Designing a minibinder against a DUF3793 domain-containing protein

Our target was a DUF3793 domain-containing protein from Eubacteriales, possibly a single domain of it.

Target sequence: MSLDQILAFHCAPTLVGLKPANLISHKPFEVVAATKKALEDNAIDMTLLWHCNCKDLTLVYHREKLWQHLHSPEIWGYLMVQGYPMYSALETIINHLKKRIIELKEFPHEVGLFLGYPLIDVLGFIKNNGQNCKLCGYWKVYGDEREAKCLFDSFSRARDEMCAKVNSGYSVAEILTVAS

The site included helical residues such as F9 and H10, strand residues such as W50 and L57, and loops carrying K105, F107 and Y138. We began with a 70-residue minibinder that could not be placed reliably on the target.

Starting binder: MKKKLTEEERDELFEESMFLFADILFYQSPEGEDYITKSPEWKKQKRKYKRLKRRYGGQLSSLLDSLFGD

In silico complex, binder last:
């Protein structure tokens, strides 16, 4: 799959500002200058969370949407208790997540918060060991099903629209430049 | 089982679990759960999890057990 196909299929909700972040697992690639500029112009950053010999794990995030999500009172308080530097810039907060992954040699459950999951759903996942969710979609829902379903539908529409444009020959750079 | 993970084995388990966990989070969608759990790649990694669980039991991450355990 091309980078444009990866971004459209896996990151469209973030690229259009509906979701704070998406995660991609990929072989190393180069981001062409036009795509990098289009992402930056839409407040989208990419940062490497972890690297192995053949694959990268990359966080693709909307700066403003992720900041707002992590700074909601309950999430902010939870991450403070977990030792996150919540008084710092967003990049420093994300770097703490990277350090946690490396130090623990484990995928910490709070990663879901960095992907835009509600705190109740992250805590529900932990409490129930990932079982008995009310709804399984873009994440496992333990809280309000109706609200989650509305969000999931909007994510799927964004994905389908962007994938259709990429499949018809548009780059993500072209799609984001026109749509802005 | 009394075997401890070597540093290399722990790093390998961590590496494999990171990509499996990212794949689950990454591909979860209304239609994606069945795609993920039925894919040849998921089945391959679940077999690897089962082999490591049998050999090293209590040394595996509880998060991996939440994802793959039965």
């Amino acid at each position: 799959m091309s980078l444009d196909q990866i971004l459209a299929f896996h990151c469209a909700p973030t690229l259009v500002g509906l979701k704070p972040a998406n995660l991609i697992s990929h072989k190393p690639f180069e981001v062409v200058a036009a795509t990098k500029k289009a992402l930056e112009d839409n407040a989208i950053d990419m940062t490497l969370l972890w690297h192995c010999n053949c694959k990268d794990l990359t966080l693709v995030y909307h700066r403003e949407k992720l900041w707002q999500h992590l700074h909601s009172p309950e999430i902010w308080g939870y991450l403070m208790v977990q030792g996150y530097p919540m008084y710092s810039a967003l990049e420093t907060i994300i770097n703490h997540l990277k350090k946690r992954i490396i130090e623990l040699k484990e995928f910490p459950h709070e990663v879901g918060l960095f992907l835009g999951y509600p705190l109740i759903d992250v805590l529900g996942f932990i409490k129930n060991n990932g079982q008995n969710c009310k709804l399984c979609g873009y994440w496992k829902v333990y809280g309000d099903e109706r609200e989650a379903k509305c969000l999931f539908d909007s994510f799927s529409r964004a994905r389908d629209e962007m994938c259709a444009k990429v499949n018809s020959g548009y780059s993500v750079a072209e799609i984001l430049t026109v749509a802005s | 089982m009394k075997k401890k993970l070597t540093e290399e084995e722990r790093d390998e388990l961590f590496e494999e679990s990171m990509f499996l966990f990212a794949d689950i989070l990454f591909y979860q969608s209304p239609e994606g759960e069945d795609y993920i759990t039925k894919s040849p790649e998921w089945k391959k990694q679940k077999r690897k999890y089962k082999r490591l669980k049998r050999r090293y039991g209590g040394q595996l991450s509880s998060l991996l057990d939440s994802l793959f355990g039965d």

Every structure and binding effect here was computed, and none was tested experimentally. A script chose the changes, always in the binder, and each step built on the running best.

1. The first changes were E7D, D23L and Q28I, all in helix 1 and all without established contacts. This set was predicted to underperform the running best and was dropped. The binder still had no dependable placement, so contacts could not explain why.

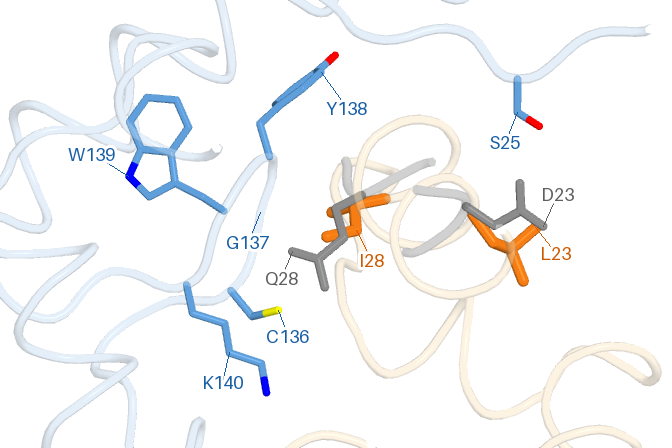
Q28I and D23L near target S25, Y138 and W139, with old side chains in gray, new ones in orange and target residues in blue. Only one of the repeated predictions is pictured each time, with dashes for its possible hydrogen bonds; the text counts only contacts that most of the models share.

2. Next came R10F, F21M and Q28N, again at helix 1 positions with no known partners. The binder was expected to bind about as before, so we kept the original. A pose did emerge: M21 rested on target F107, N28 hydrogen-bonded to target H10 and N22, and F10 grazed target K105. These contacts brought no clear advantage.

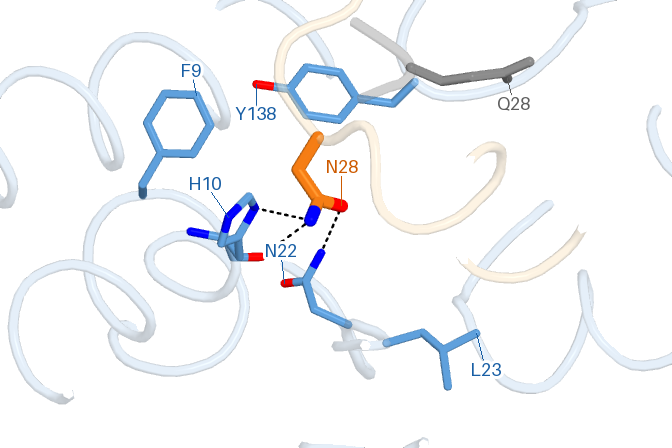
Q28N near target F9, H10 and N22, with the old binder laid onto the new pose.

3. F26D replaced a helix 1 phenylalanine that had no defined contacts. Introducing it increased the predicted affinity, and it was carried forward. D26 formed a salt bridge with target K19, hydrogen-bonded to target N22 and Y117, and lay against target L115. A carboxylate probably suited these polar partners better than a ring that could not accept ordinary hydrogen bonds.

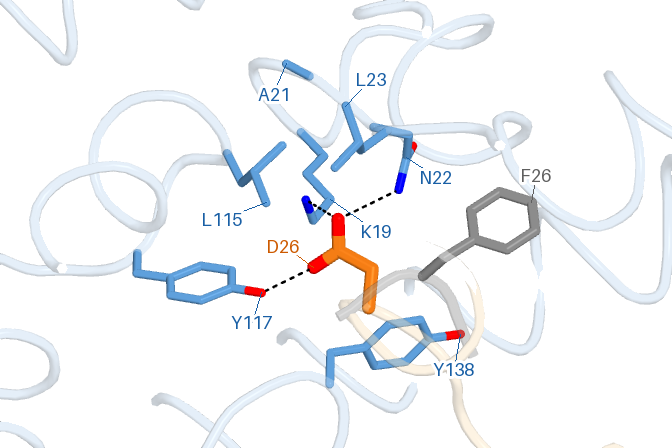
F26D among target K19, N22, L115 and Y117.

4. This step combined A22V, P30L and S66G. In helix 1, A22 touched target S25, while P30 skimmed target F9, R159 and D160. In helix 3, S66 lay against target F125 and N129 and hydrogen-bonded to the N129 backbone. The set outperformed the running best in the prediction and replaced it. V22 spread across target I24, S25, L57 and F107, L30 met target F9, and G66 retained only a backbone hydrogen bond to target K140. Binder D26 traded its salt bridge for a hydrogen bond to target H10. Fuller hydrophobic packing may have helped, though no change was isolated.

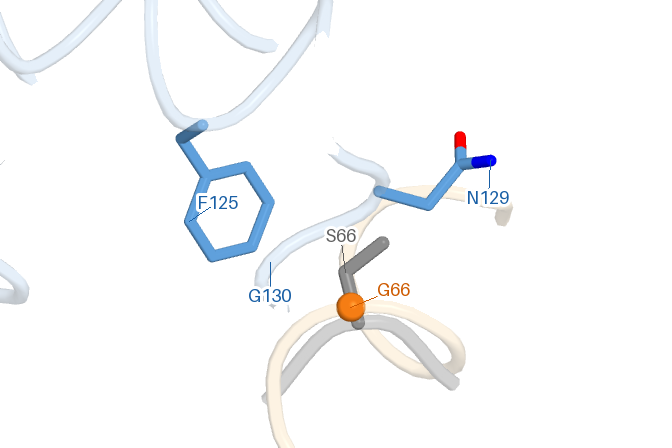
S66G beside target F125, N129 and G130.

5. Then came V22Q, S29K and G32P. V22 occupied that largely hydrophobic patch, S29 touched target Y138, and loop residue G32 brushed target C136. The binder was expected to bind far less readily, and the set was discarded. No reliable pose remained. Burying a polar glutamine could have been costly, as could a long lysine or a stiffened loop.

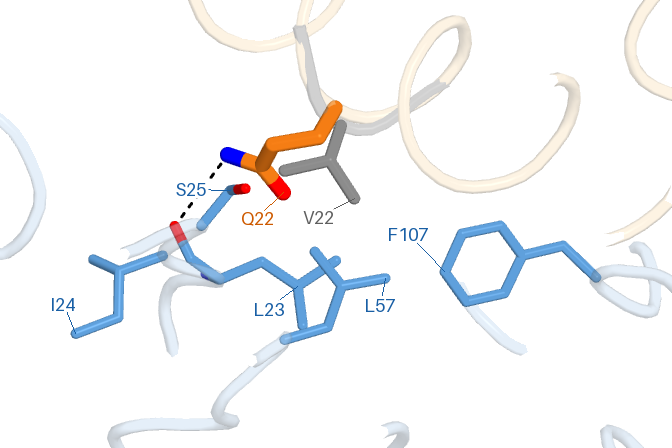
V22Q near target S25, L57 and F107.

6. G66T altered the glycine whose backbone bonded to target K140. Introducing it decreased the modelled affinity, so glycine stayed. T66 touched target F125, N129 and G130, but the K140 bond disappeared, as did binder F21's contact with target V111. The branched side chain probably crowded a close approach between the chains.

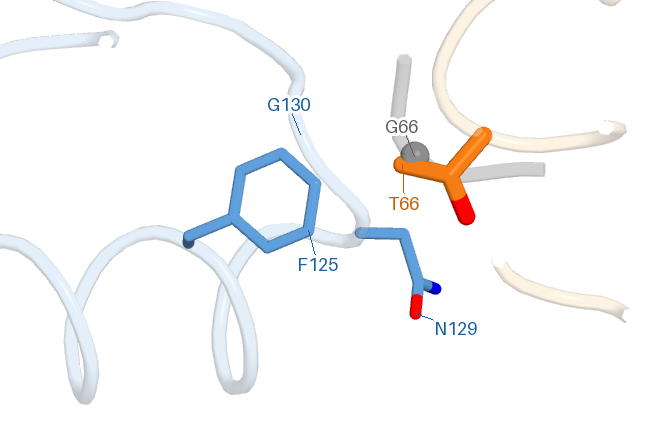
G66T beside target F125, N129 and G130.

7. F14A and E15N changed neighbors in helix 1. F14 lay against target W50, I101, K105 and E106, and E15 against target W50 and C52. The pair was predicted to outperform the running best and was adopted. A14 still touched target W50 and K105, N15 hydrogen-bonded to target W50, and binder M18 now reached target I101, K105 and E106. Removing the ring may have made room for the methionine, although the new hydrogen bond could also have contributed.

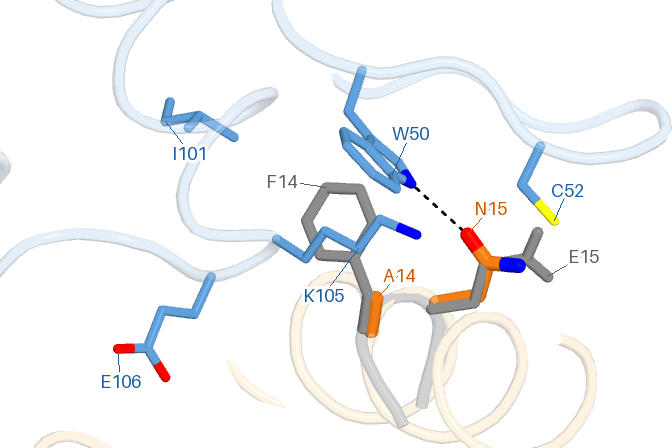
F14A and E15N near target W50, C52, I101 and K105.

8. We moved to F19H, L25F, L30M and L67I. F19 covered target W50, C52, K55 and L57; L25 touched target L23; L30 by now sat on target Y138 and F152; and L67 met target F125. Binding was expected to be much weaker, and none was kept. H19 hydrogen-bonded to target S25 but left W50 and C52, F25 shifted to target Y117, and M30 only grazed the surface. I67 held on to target F125 and added a backbone bond to K140. Binder N15 also lost its hydrogen bond, so weakened packing around target W50 was one plausible cause.

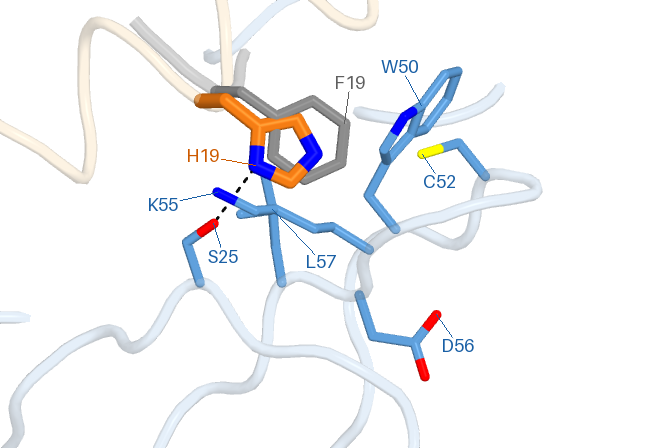
F19H among target S25, W50, C52, K55 and L57.

9. The next set was F21Y, T37I and L63I. F21 rested on target F107 and V111, loop residue T37 had no lasting partner, and L63 in helix 3 touched target F107 and F125. Introducing these left the predicted affinity about unchanged, so the running best stood. Y21 kept the same partners, I37 found none, and I63 lay on target H109 and F125. These conservative swaps apparently preserved comparable packing.

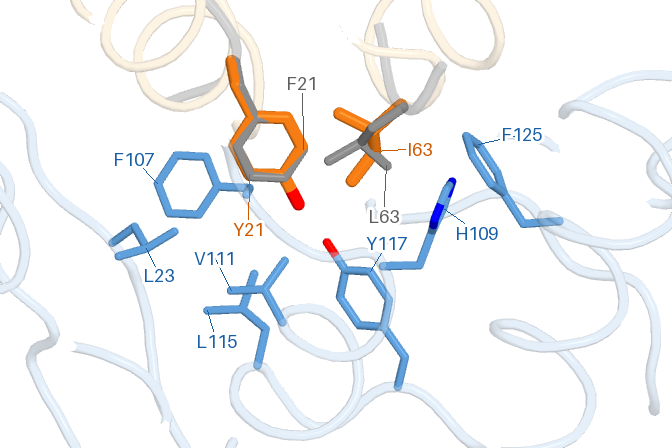
L63I and F21Y near target F107, H109, V111 and F125.

10. L63I was then tried alone, replacing the leucine on target F107 and F125. It roughly matched the running best in the prediction and was not retained. I63 touched target F107 and H109, while binder D11 lost its salt bridge to target K105. Either aliphatic shape seemed acceptable here.

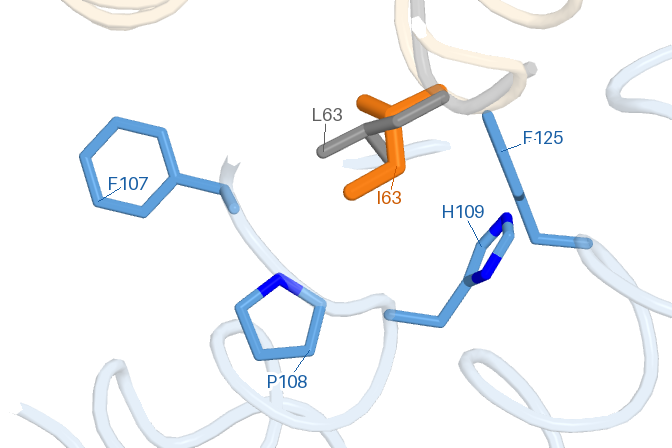
L63I near target F107, H109 and F125.

11. N15E, D26W, L30E and G66S came together. N15 hydrogen-bonded to target W50, D26 to target H10 and R159, and G66 to target K140, while L30 lay on target Y138 and F152. The binder was expected to bind far less readily, and we set it aside. E15 and W26 kept some packing but lost their hydrogen bonds, E30 moved to target F9, and S66 preserved the K140 bond. Losing those polar anchors probably hurt, though the blame could not be divided.

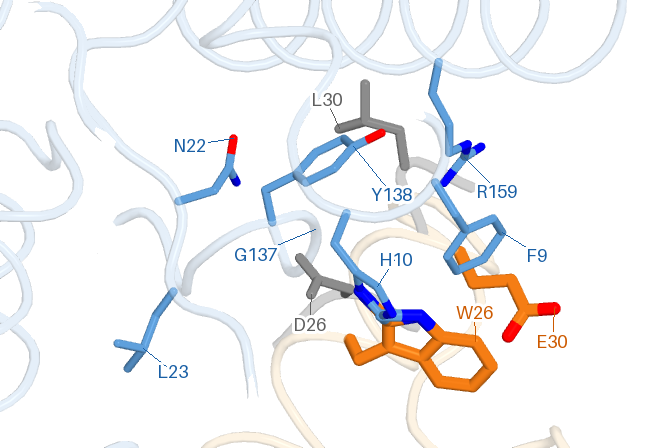
D26W and L30E near target F9, H10, Y138 and R159.

12. Next were D11M, M18Q and E33F. D11 formed a salt bridge with target K105, M18 nestled among target W50, L57, I101, K105, E106 and F107, and loop residue E33 brushed target C136. Introducing them sharply decreased the predicted affinity, and they were dropped. The binder could no longer be placed with confidence. A polar amide in that mostly hydrophobic pocket was a likely culprit, alongside the lost charge pair.

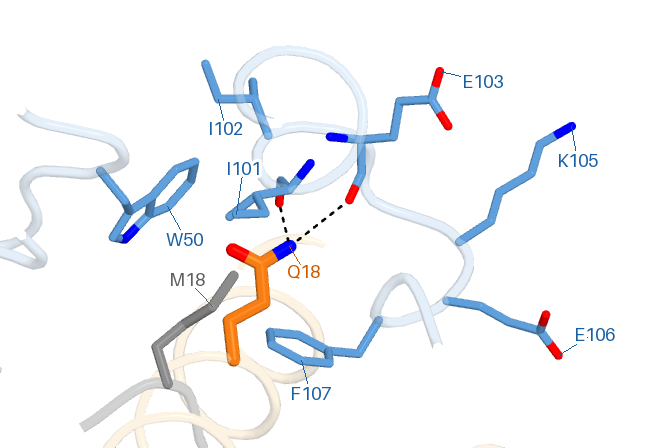
M18Q among target W50, I101, K105 and F107.

13. L30I and G66Y altered the leucine on target Y138 and F152 and the glycine bonded to target K140. The pair was predicted to underperform the running best, which stayed. I30 shifted to target F9. Y66 touched target F125, N129 and G130 and hydrogen-bonded to N129, but lost the K140 bond. As with threonine, bulk here may have displaced the backbone, although L30I could have shared responsibility.

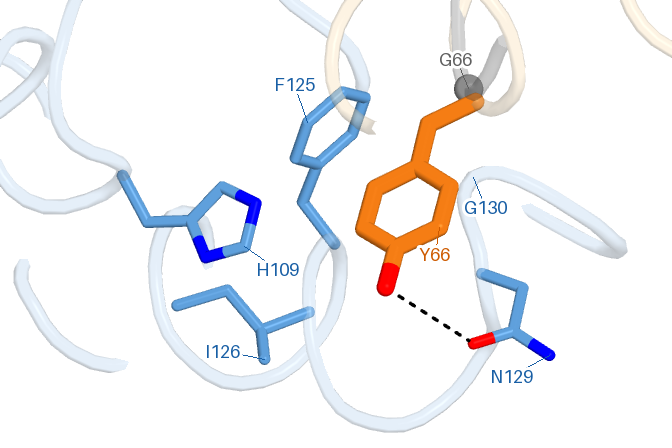
G66Y beside target F125, N129 and G130.

14. L63F and L67D changed the helix 3 leucines on target F125, with L63 also touching target F107. The binder was expected to bind much less readily, so both leucines remained. F63 extended to target P108 and H109, and D67 left target F125 for a salt bridge with K140. Binder F21 and L25 lost their contacts with target V111 and L23, respectively. The charge pair may not have repaid the lost hydrophobic cover, or the ring may have been too large.

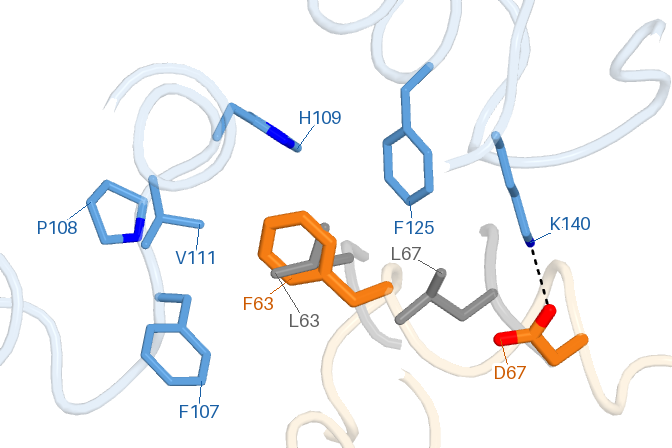
L63F and L67D near target F107, H109, F125 and K140.

15. This step joined F21Y and L63I with Q59N and L60V. F21 lay on target F107 and V111, and L63 on target F107 and F125; loop residues Q59 and L60 had no steady partners. Introducing the set increased the modelled affinity, and it became the running best. Y21 and I63 packed as in step 9, while N59 and V60 made no persistent contact. Contacts did not explain the gain, though the loop changes might have helped position helix 3.

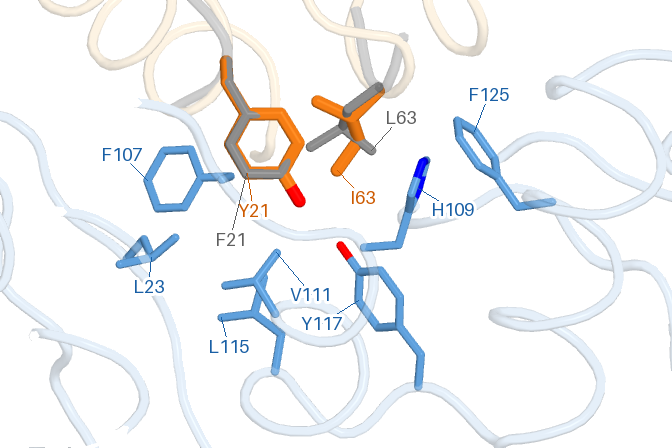
L63I and F21Y beside target F107, H109, V111 and F125.

16. S17G, Q28M and Q45L followed. S17 in helix 1 and Q45 in helix 2 had no stable target contacts, and Q28 skimmed target G137 and Y138. The set was predicted to outperform the running best and was kept. M28 settled against target C136 and W139, while G17 and L45 still lacked partners. Binder Y21 gained target L23 as binder L25 lost it, and V22 left target I24 and F107. Methionine's flexible, nonpolar chain plausibly suited its new neighbors, but it was not tested alone.

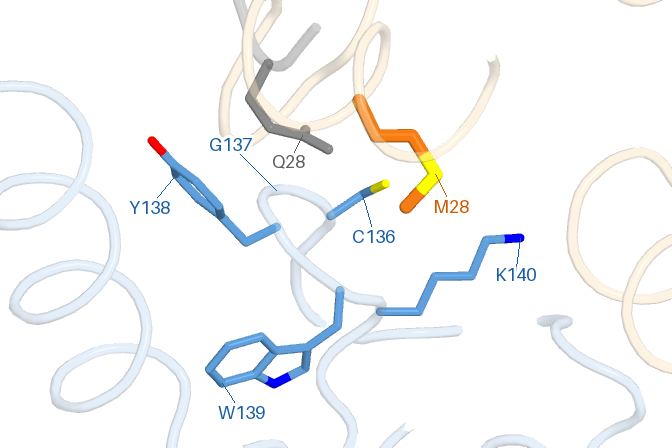
Q28M near target C136, Y138 and W139.

That design was the overall best, with a confidently modelled interface and far better predicted binding than the start.

Final binder: MKKKLTEEERDELANEGMFLYVDILDYMSLEGEDYITKSPEWKKLKRKYKRLKRRYGGNVSSILDGLFGD

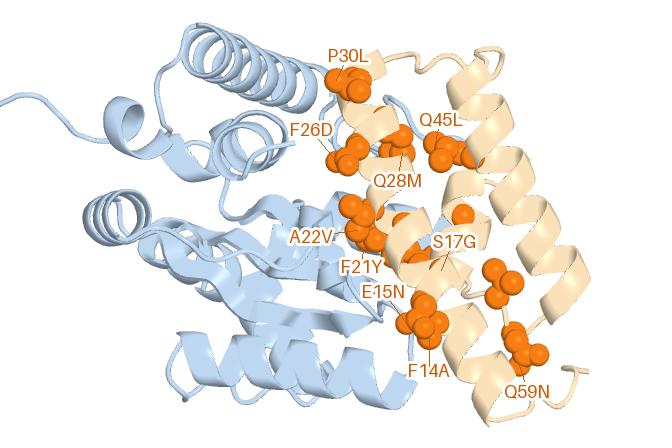
The final complex, with the target in pale blue, the binder in pale orange and side chains that differ from the start as orange spheres.

So what did this target want? The predictions favored a hydrophobic face on binder helix 1: M18 and F19 around target W50 and L57, an aromatic residue at 21 against target F107 and V111, and valine at 22 over the target's strands. Farther along, binder M28 met target W139 and binder L30 met target F9. Polar anchors flanked the core, with binder E7 and D11 pairing with target K105, N15 bonding to target W50, and D26 to target H10. Small alanine at binder position 14 appeared to leave room for M18. In helix 3, the predictions favored leucine or isoleucine at 63 and leucine at 67 against target F125, with glycine at 66.

They argued against large aromatics at binder position 26 and branched or bulky side chains at 66. Polar replacements at 18, 19, 22, 30 and 67 also looked best avoided, although each was tried only alongside other changes.